# Shaping an antibody against a Gloeobacter ferredoxin

A tryptophan on a helix is the landmark of this site on a ferredoxin from Gloeobacter. Around it lie charged side chains, leucines, a second helical stretch and a loop near the N-terminus.

Target sequence: MDGSQPAGSVQDQMWRCIDLCLSAHHMCLATAMHRIELGGEAADLAQVRLLLDCAELCQTHANLMSRQSEFHVRVSPLCAEACNRAATACEMLKDDPQAQACAKACRLASESCEKMTYAGSALGATA

Starting antibody: VH: EVQLQQSGAELVKPGASVKLSCTASGFTDDYDYMHWVKQRPEQGLEWIGRIIPGVSFAKYDPKFQGKATITADTSSNTAYLQLSSLTSEDTAVYYCARDSPMAYWGQGTTLTVSS VL: DIVLTQSQKFMSTSVGDRVSVTCKASQNIGNDLAWYQQKPGQSPKALIYSASTRLSGVPDRFTGSGSGTDFTLTISNVQSEDLAEYFCQQSYGEPLTFGGGTKLEIK

Co-folded model of the target and the binder:
Amino acid sequence: MDGSQPAGSVQDQMWRCIDLCLSAHHMCLATAMHRIELGGEAADLAQVRLLLDCAELCQTHANLMSRQSEFHVRVSPLCAEACNRAATACEMLKDDPQAQACAKACRLASESCEKMTYAGSALGATA
Amino acid sequence: EVQLQQSGAELVKPGASVKLSCTASGFTDDYDYMHWVKQRPEQGLEWIGRIIPGVSFAKYDPKFQGKATITADTSSNTAYLQLSSLTSEDTAVYYCARDSPMAYWGQGTTLTVSS
Amino acid sequence: DIVLTQSQKFMSTSVGDRVSVTCKASQNIGNDLAWYQQKPGQSPKALIYSASTRLSGVPDRFTGSGSGTDFTLTISNVQSEDLAEYFCQQSYGEPLTFGGGTKLEIK
């Protein structure tokens, strides 16, 4: 049991995931606009779209968790995937502090979303 | 093991601001919470808020909105609590605590607000 | 805010006794309750989380029980070093809140 819940209950993990997703949401929105302002290759349509999609999924996931919706478990892996891809897109702007901060927010959110997927699966098995 | 070392006692005048610090040693994870808690003898323990240091995402009890500002510097493993517009009601012991639940606590910082 | 009520502000006991500290939540919080010990002049120390899970290094004589709205910290075979104030704390909802505390005196 030590390894499954070292930092607290499922509710504690959910609050952390909510906060990380909200942070990633804000960073993705700000960074999408930042890339447009930079122009050129940074403003590539696919990259900007990815950030906007990630922001929307992060907000949706946070909302579902906040109201304890049963659907949060099904959204969690999708949110994690979007965050990982957004982080990769931001990491490519190596000397850009805004993009690097967004990448970190997205990586942490993705890790938390993955943990929520596992925690939901374990609770389902025991309930 | 995580240990939390808080800054020393403060004696300040009403209306001033103060910034208290809490430095973690040992293993820390940038996405673990750092909490700040206020203790007064007659009021017990009050949760001020918490931060996720890795993304500098802080949330507060509404009672402390505008009074408290929580920040973190991950390069030094230090979290900060800034209190503004100090009054006698801010005289208390302030603790930092890490994780959820609050498994690790600092030694506390005594703040005295006196004219 | 979720209010946690510890109805006994003071309790007195003797070494070797069994005592129970209670905590009542103003709404159902599942098992999202922790217990803390604060000895005189010291910072709080976490004992129990998730209502009944003991943290590493906490003696077996400390037992947490309950769910929903009614929670109990039981100290069996009380020792002189258990002189402390005991607080419950919930993390079900924000803001996080603490009970008012129960001061245990050892005679």

HC and LC mark the antibody's heavy and light chains, each numbered sequentially; residues without these labels belong to the target. All structures and binding outcomes here come from computation, not experiment.

At the outset, LC Ser91, LC Tyr92 and LC Glu94 gather around Trp15, while HC Tyr33, HC Phe57 and HC Lys59 meet Asp19. Each trial is built on the running best and compared with it.

## Trial 1

HC Asp99 in CDR-H3 has no steady contact, while LC Asp32 in CDR-L1 hydrogen-bonds to Ser9 and rests against Gln11. What follows from HC Asp99 to Glu with LC Asp32 to Asn?

Prediction: Computed binding goes up, and both changes are kept. LC Asn32 preserves the contacts, and HC Glu99 grazes Gln5 and Pro6. A neutral amide may suit these uncharged partners, though either change could be responsible.

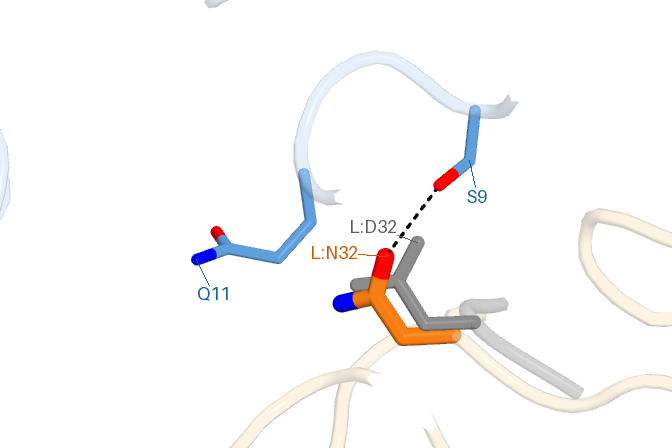
LC Asp32 to Asn beside Ser9 and Gln11, with the old side chain gray, the new one orange and target residues blue. Only one of the repeated predictions is pictured each time, with dashes for its possible hydrogen bonds; a bond that most other predictions lack is treated as absent in the text.

## Trial 2

HC Val55 in CDR-H2 lies against Ser23 and Ala105, and HC Glu99 brushes Gln5 and Pro6. How does HC Val55 to Asn fare with HC Glu99 to Asp?

Prediction: The pair is predicted to weaken binding greatly, and no reliable pose emerges. The starting design tolerated HC Asp99, so suspicion falls on the polar asparagine in a largely nonpolar spot.

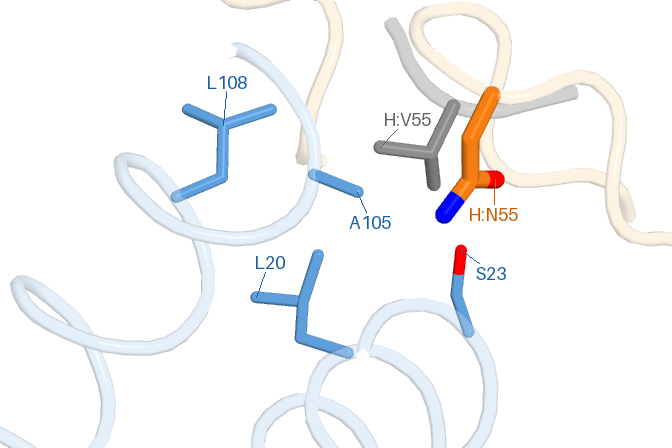
HC Val55 to Asn, overlaid on the earlier pose, with Leu20, Ser23, Ala105 and Leu108.

## Trial 3

LC Glu94 in CDR-L3 leans on Trp15, close to the like charge of Asp19. What does LC Glu94 to Asp do?

Prediction: Predicted affinity is lower. The aspartate still touches Trp15, but LC Ser91 loses its backbone hydrogen bond to that residue. The shorter side chain may unsettle the loop.

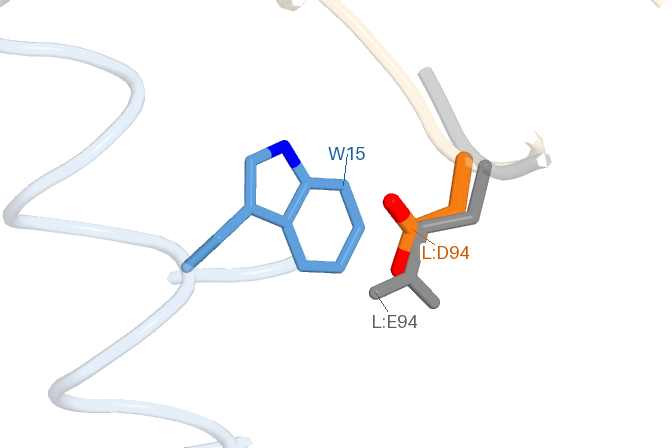
LC Glu94 to Asp beside Trp15.

## Trial 4

HC Asp32 in CDR-H1 only skims Arg16, and LC Glu94 sits by Trp15 and Asp19. What about HC Asp32 to Asn with LC Glu94 to Arg?

Prediction: Computed binding goes down. HC Asn32 hydrogen-bonds to Arg16, and LC Arg94 stays on Trp15 while forming a salt bridge with Asp19. However, HC Lys59 loses its own bridge to Asp19, suggesting that the arginine merely displaces an existing partner.

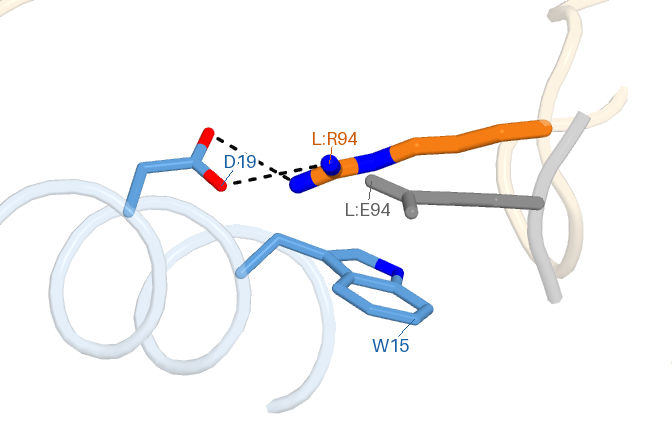
LC Glu94 to Arg with Trp15 and Asp19.

## Trial 5

HC Phe57 in CDR-H2 covers Asp19, Leu22 and Ser23, while HC Asp32 grazes Arg16. What comes of HC Asp32 to Ser with HC Phe57 to Trp?

Prediction: Predicted affinity is much lower. The serine has no lasting contact, the tryptophan extends the old footprint to His26, and the pose shifts. The larger ring may fit poorly, although its effect is not isolated.

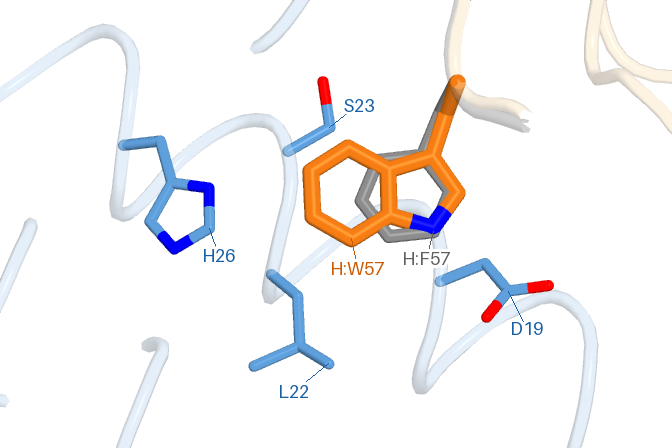
HC Phe57 to Trp with Asp19, Leu22, Ser23 and His26.

## Trial 6

HC Arg50 in CDR-H2 lightly touches Trp15 and Asp19, and framework residue LC Tyr49 rests on Ala7 and Gly8. How does the design respond to HC Arg50 to Leu with LC Tyr49 to Leu?

Prediction: These changes are predicted to be very harmful, leaving no dependable pose. Losing a positive charge near Asp19, a flat ring against the target's loop, or both could explain it.

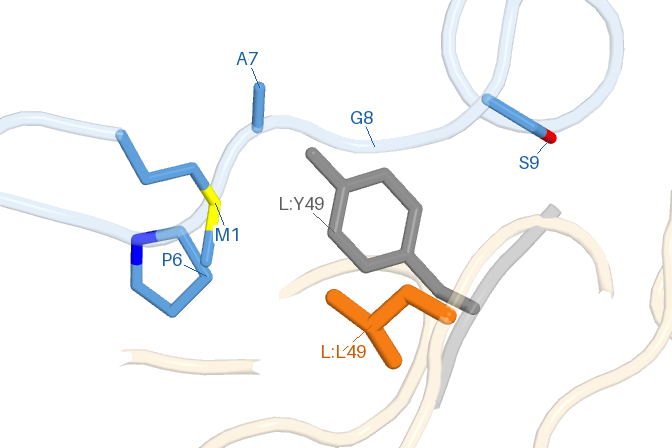
LC Tyr49 to Leu, overlaid on the earlier pose, with Met1 and Pro6 through Ser9.

## Trial 7

HC Pro101 in CDR-H3 brushes Ala7, Gly8 and Asp12. What is the effect of HC Pro101 to Ala?

Prediction: Computed binding is about the same, so the running best stands. The alanine contacts Ala7 and makes a backbone-to-backbone hydrogen bond with it. Greater loop flexibility may offset that gain.

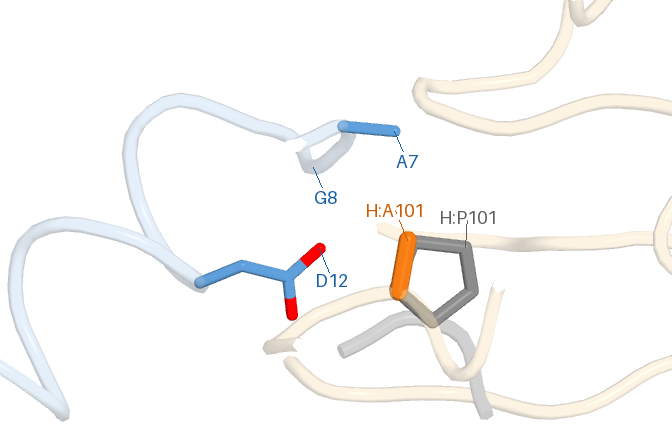
HC Pro101 to Ala with Ala7, Gly8 and Asp12.

## Trial 8

HC Arg50 lies at the edge of Trp15 and Asp19, and HC Val55 meets Ser23 and Ala105. What happens with HC Arg50 to Tyr and HC Val55 to Trp?

Prediction: Computed binding drops sharply, with no trustworthy pose. Tryptophan may be too bulky for the valine's niche, and the charge near Asp19 is again gone.

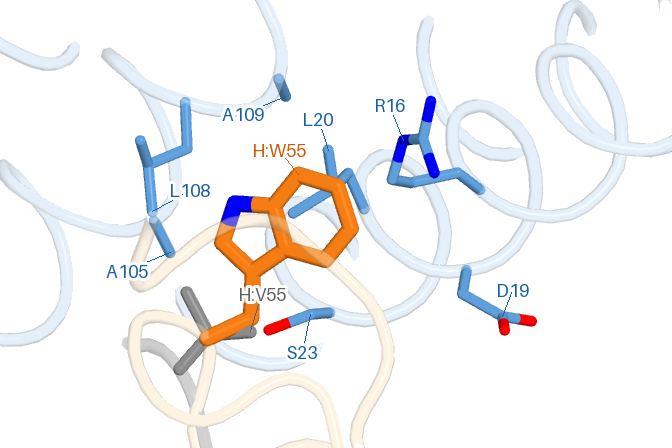
HC Val55 to Trp, overlaid on the earlier pose, with Arg16, Asp19, Leu20, Ser23, Ala105, Leu108 and Ala109.

## Trial 9

HC Gly54 in CDR-H2 skims Lys104 and Leu108. Does HC Gly54 to Ala matter?

Prediction: The change is predicted to strengthen binding and joins the running best. The contacts remain just as light, so they do not explain the gain; the methyl group may steady the loop.

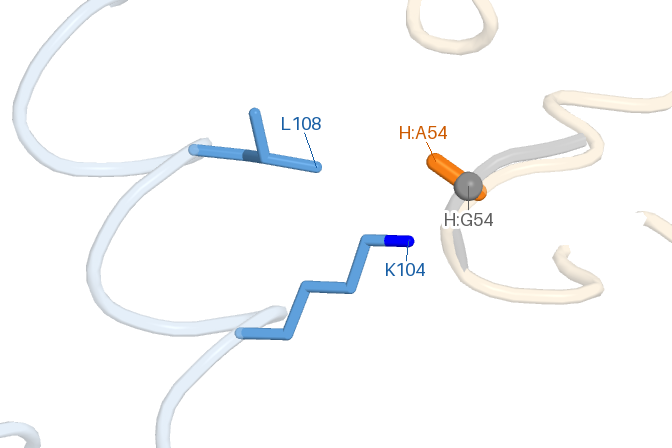
HC Gly54 to Ala near Lys104 and Leu108.

## Trial 10

HC Phe57 lies across Asp19, Leu22 and Ser23, while LC Leu55 in CDR-L2 has no steady contact. Where do HC Phe57 to Leu and LC Leu55 to Ile lead?

Prediction: Predicted affinity is far lower, and the pose becomes uncertain. With tryptophan also faring badly, phenylalanine's size and shape may suit this patch, though both replacements came with another change.

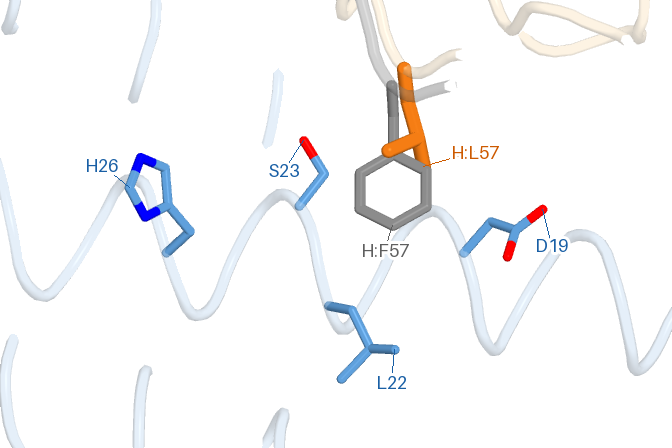
HC Phe57 to Leu with Asp19, Leu22, Ser23 and His26.

## Trial 11

HC Ala103 in CDR-H3 makes no regular contact, and LC Gly93 in CDR-L3 grazes Trp15. How do HC Ala103 to Asp and LC Gly93 to Ser perform together?

Prediction: The pair is predicted to be harmful. Neither position gains or loses a contact, leaving the cause unclear.

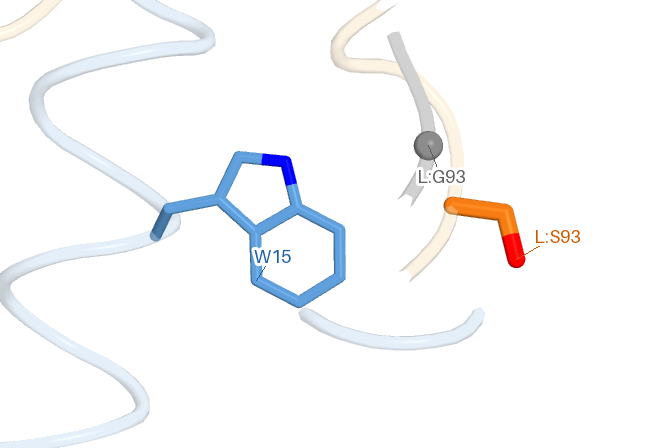
LC Gly93 to Ser near Trp15.

## Trial 12

LC Glu94 still rests on Trp15 near Asp19. What does LC Glu94 to Asp do now that HC Ala54 is present?

Prediction: Computed binding goes down again. The aspartate stays on Trp15; HC Asp30 gains contact with Leu108, HC Tyr31 meets Leu20, and HC Arg50 bridges to Asp19. But HC Asp32 loses a salt bridge with Arg16, and LC Ser91 again loses its backbone bond to Trp15. That recurring loss suggests the bond matters.

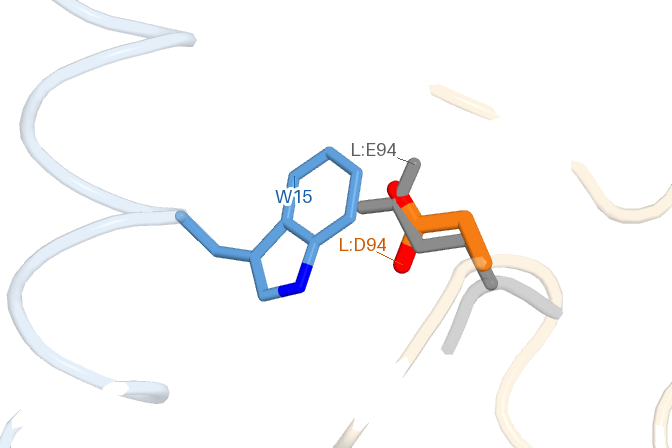
LC Glu94 to Asp next to Trp15.

## Trial 13

LC Gly30 in CDR-L1 has no persistent target contact. What follows from LC Gly30 to Asn?

Prediction: The change is predicted to be harmless but brings no clear gain, and it is not kept. The asparagine also stays clear of the target.

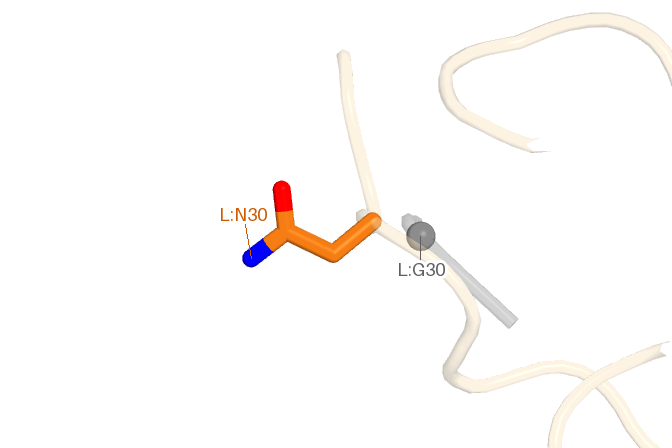
LC Gly30 to Asn, with no target residue close enough to draw.

## Trial 14

HC Tyr31 in CDR-H1 lies against Arg16 and Leu108, while LC Leu55 has no steady partner. What about HC Tyr31 to Glu with LC Leu55 to Phe?

Prediction: Predicted affinity is higher, and both changes carry forward. HC Glu31 makes a backbone hydrogen bond with Arg16 and still touches Leu108, though it approaches the like charge of Glu111. LC Phe55 has no steady contact. Meanwhile, HC Asp32 loses its bridge to Arg16, and HC Ile52 leaves Asp19. The new bond may help, but so might the phenylalanine, indirectly.

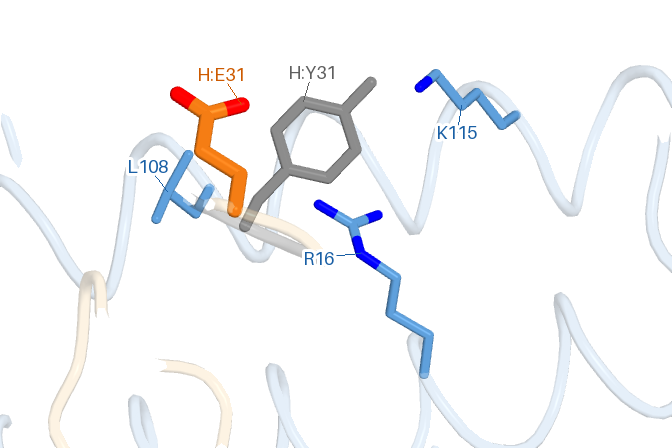
HC Tyr31 to Glu with Arg16, Leu108 and Lys115.

## Trial 15

HC Val55 still sits against Ser23 and Ala105. How does HC Val55 to Leu fare alone?

Prediction: It is predicted to weaken binding greatly. The leucine leaves Ser23 and contacts Lys104, Ala105 and Leu108. The decline comes despite salt bridges gained from HC Asp32 to Arg16 and HC Arg50 to Asp19. Together with the asparagine and tryptophan trials, this suggests a niche suited to a compact, nonpolar side chain.

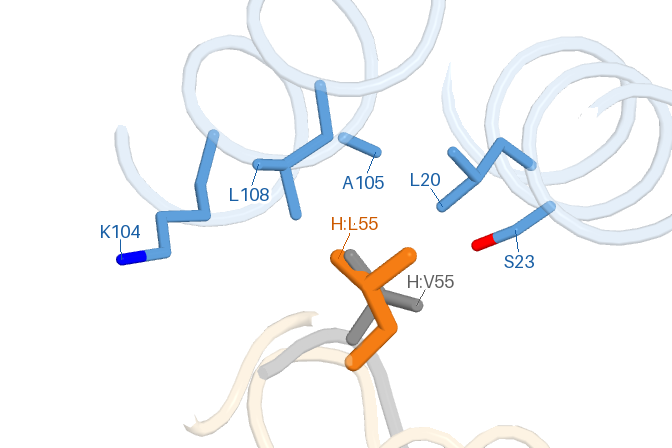
HC Val55 to Leu with Leu20, Ser23, Lys104, Ala105 and Leu108.

## Trial 16

HC Ala103 remains without a steady partner, and LC Gly93 brushes Trp15. What do HC Ala103 to Asp and LC Gly93 to Ser do in the current running best?

Prediction: Computed binding goes down, with their own contacts unchanged. HC Asp32 bridges to Arg16 and HC Val55 reaches Leu20, but hydrogen bonds vanish between LC Asn32 and Ser9, LC Ser91 and Asp12, and the LC Tyr92 backbone and Trp15. Either change may distort the loops that hold these bonds.

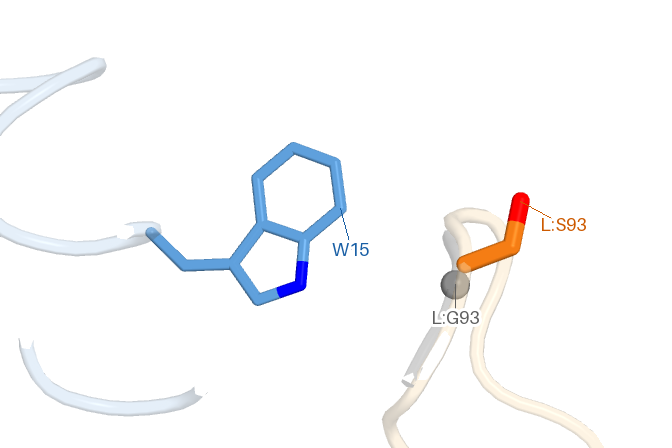
LC Gly93 to Ser beside Trp15.

## What this target wants

The overall best comes from trial 14, with a confidently modelled interface and predicted affinity far higher than at the start. It carries HC Tyr31 to Glu, HC Gly54 to Ala, HC Asp99 to Glu, LC Asp32 to Asn and LC Leu55 to Phe.

Final design: VH: EVQLQQSGAELVKPGASVKLSCTASGFTDDEDYMHWVKQRPEQGLEWIGRIIPAVSFAKYDPKFQGKATITADTSSNTAYLQLSSLTSEDTAVYYCARESPMAYWGQGTTLTVSS VL: DIVLTQSQKFMSTSVGDRVSVTCKASQNIGNNLAWYQQKPGQSPKALIYSASTRFSGVPDRFTGSGSGTDFTLTISNVQSEDLAEYFCQQSYGEPLTFGGGTKLEIK

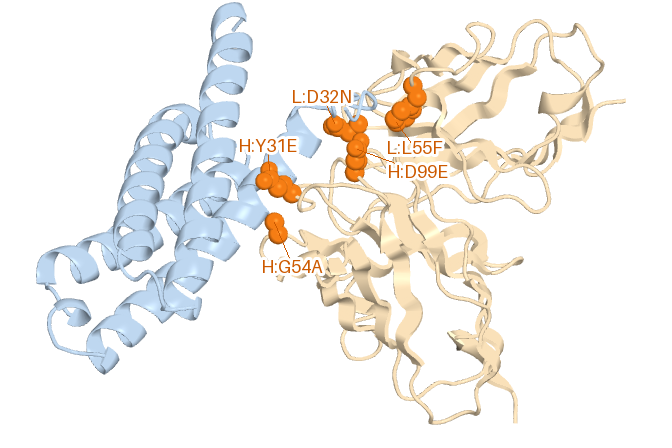
The final complex, with the target pale blue, the antibody pale orange and changed side chains as orange spheres.

Around Trp15, the predictions favor LC Glu94 and an undisturbed CDR-L3, with backbone hydrogen bonds from LC Ser91 and LC Tyr92. Asp19 takes a hydrogen bond from HC Tyr33 and a positive charge from HC Lys59, while LC Asn32 and LC Ser91 supply polar partners for Ser9 and Asp12. In CDR-H2, the favored side chains are a small alanine at HC 54, a compact valine at HC 55 and a phenyl ring at HC 57.

The predictions argue against enlarging HC Val55 or shortening LC Glu94. More tentatively, since these changes came in pairs, they discourage replacing HC Arg50, HC Phe57 or LC Tyr49, and combining HC Asp103 with LC Ser93. They favor preserving the existing fit over adding salt bridges at its expense.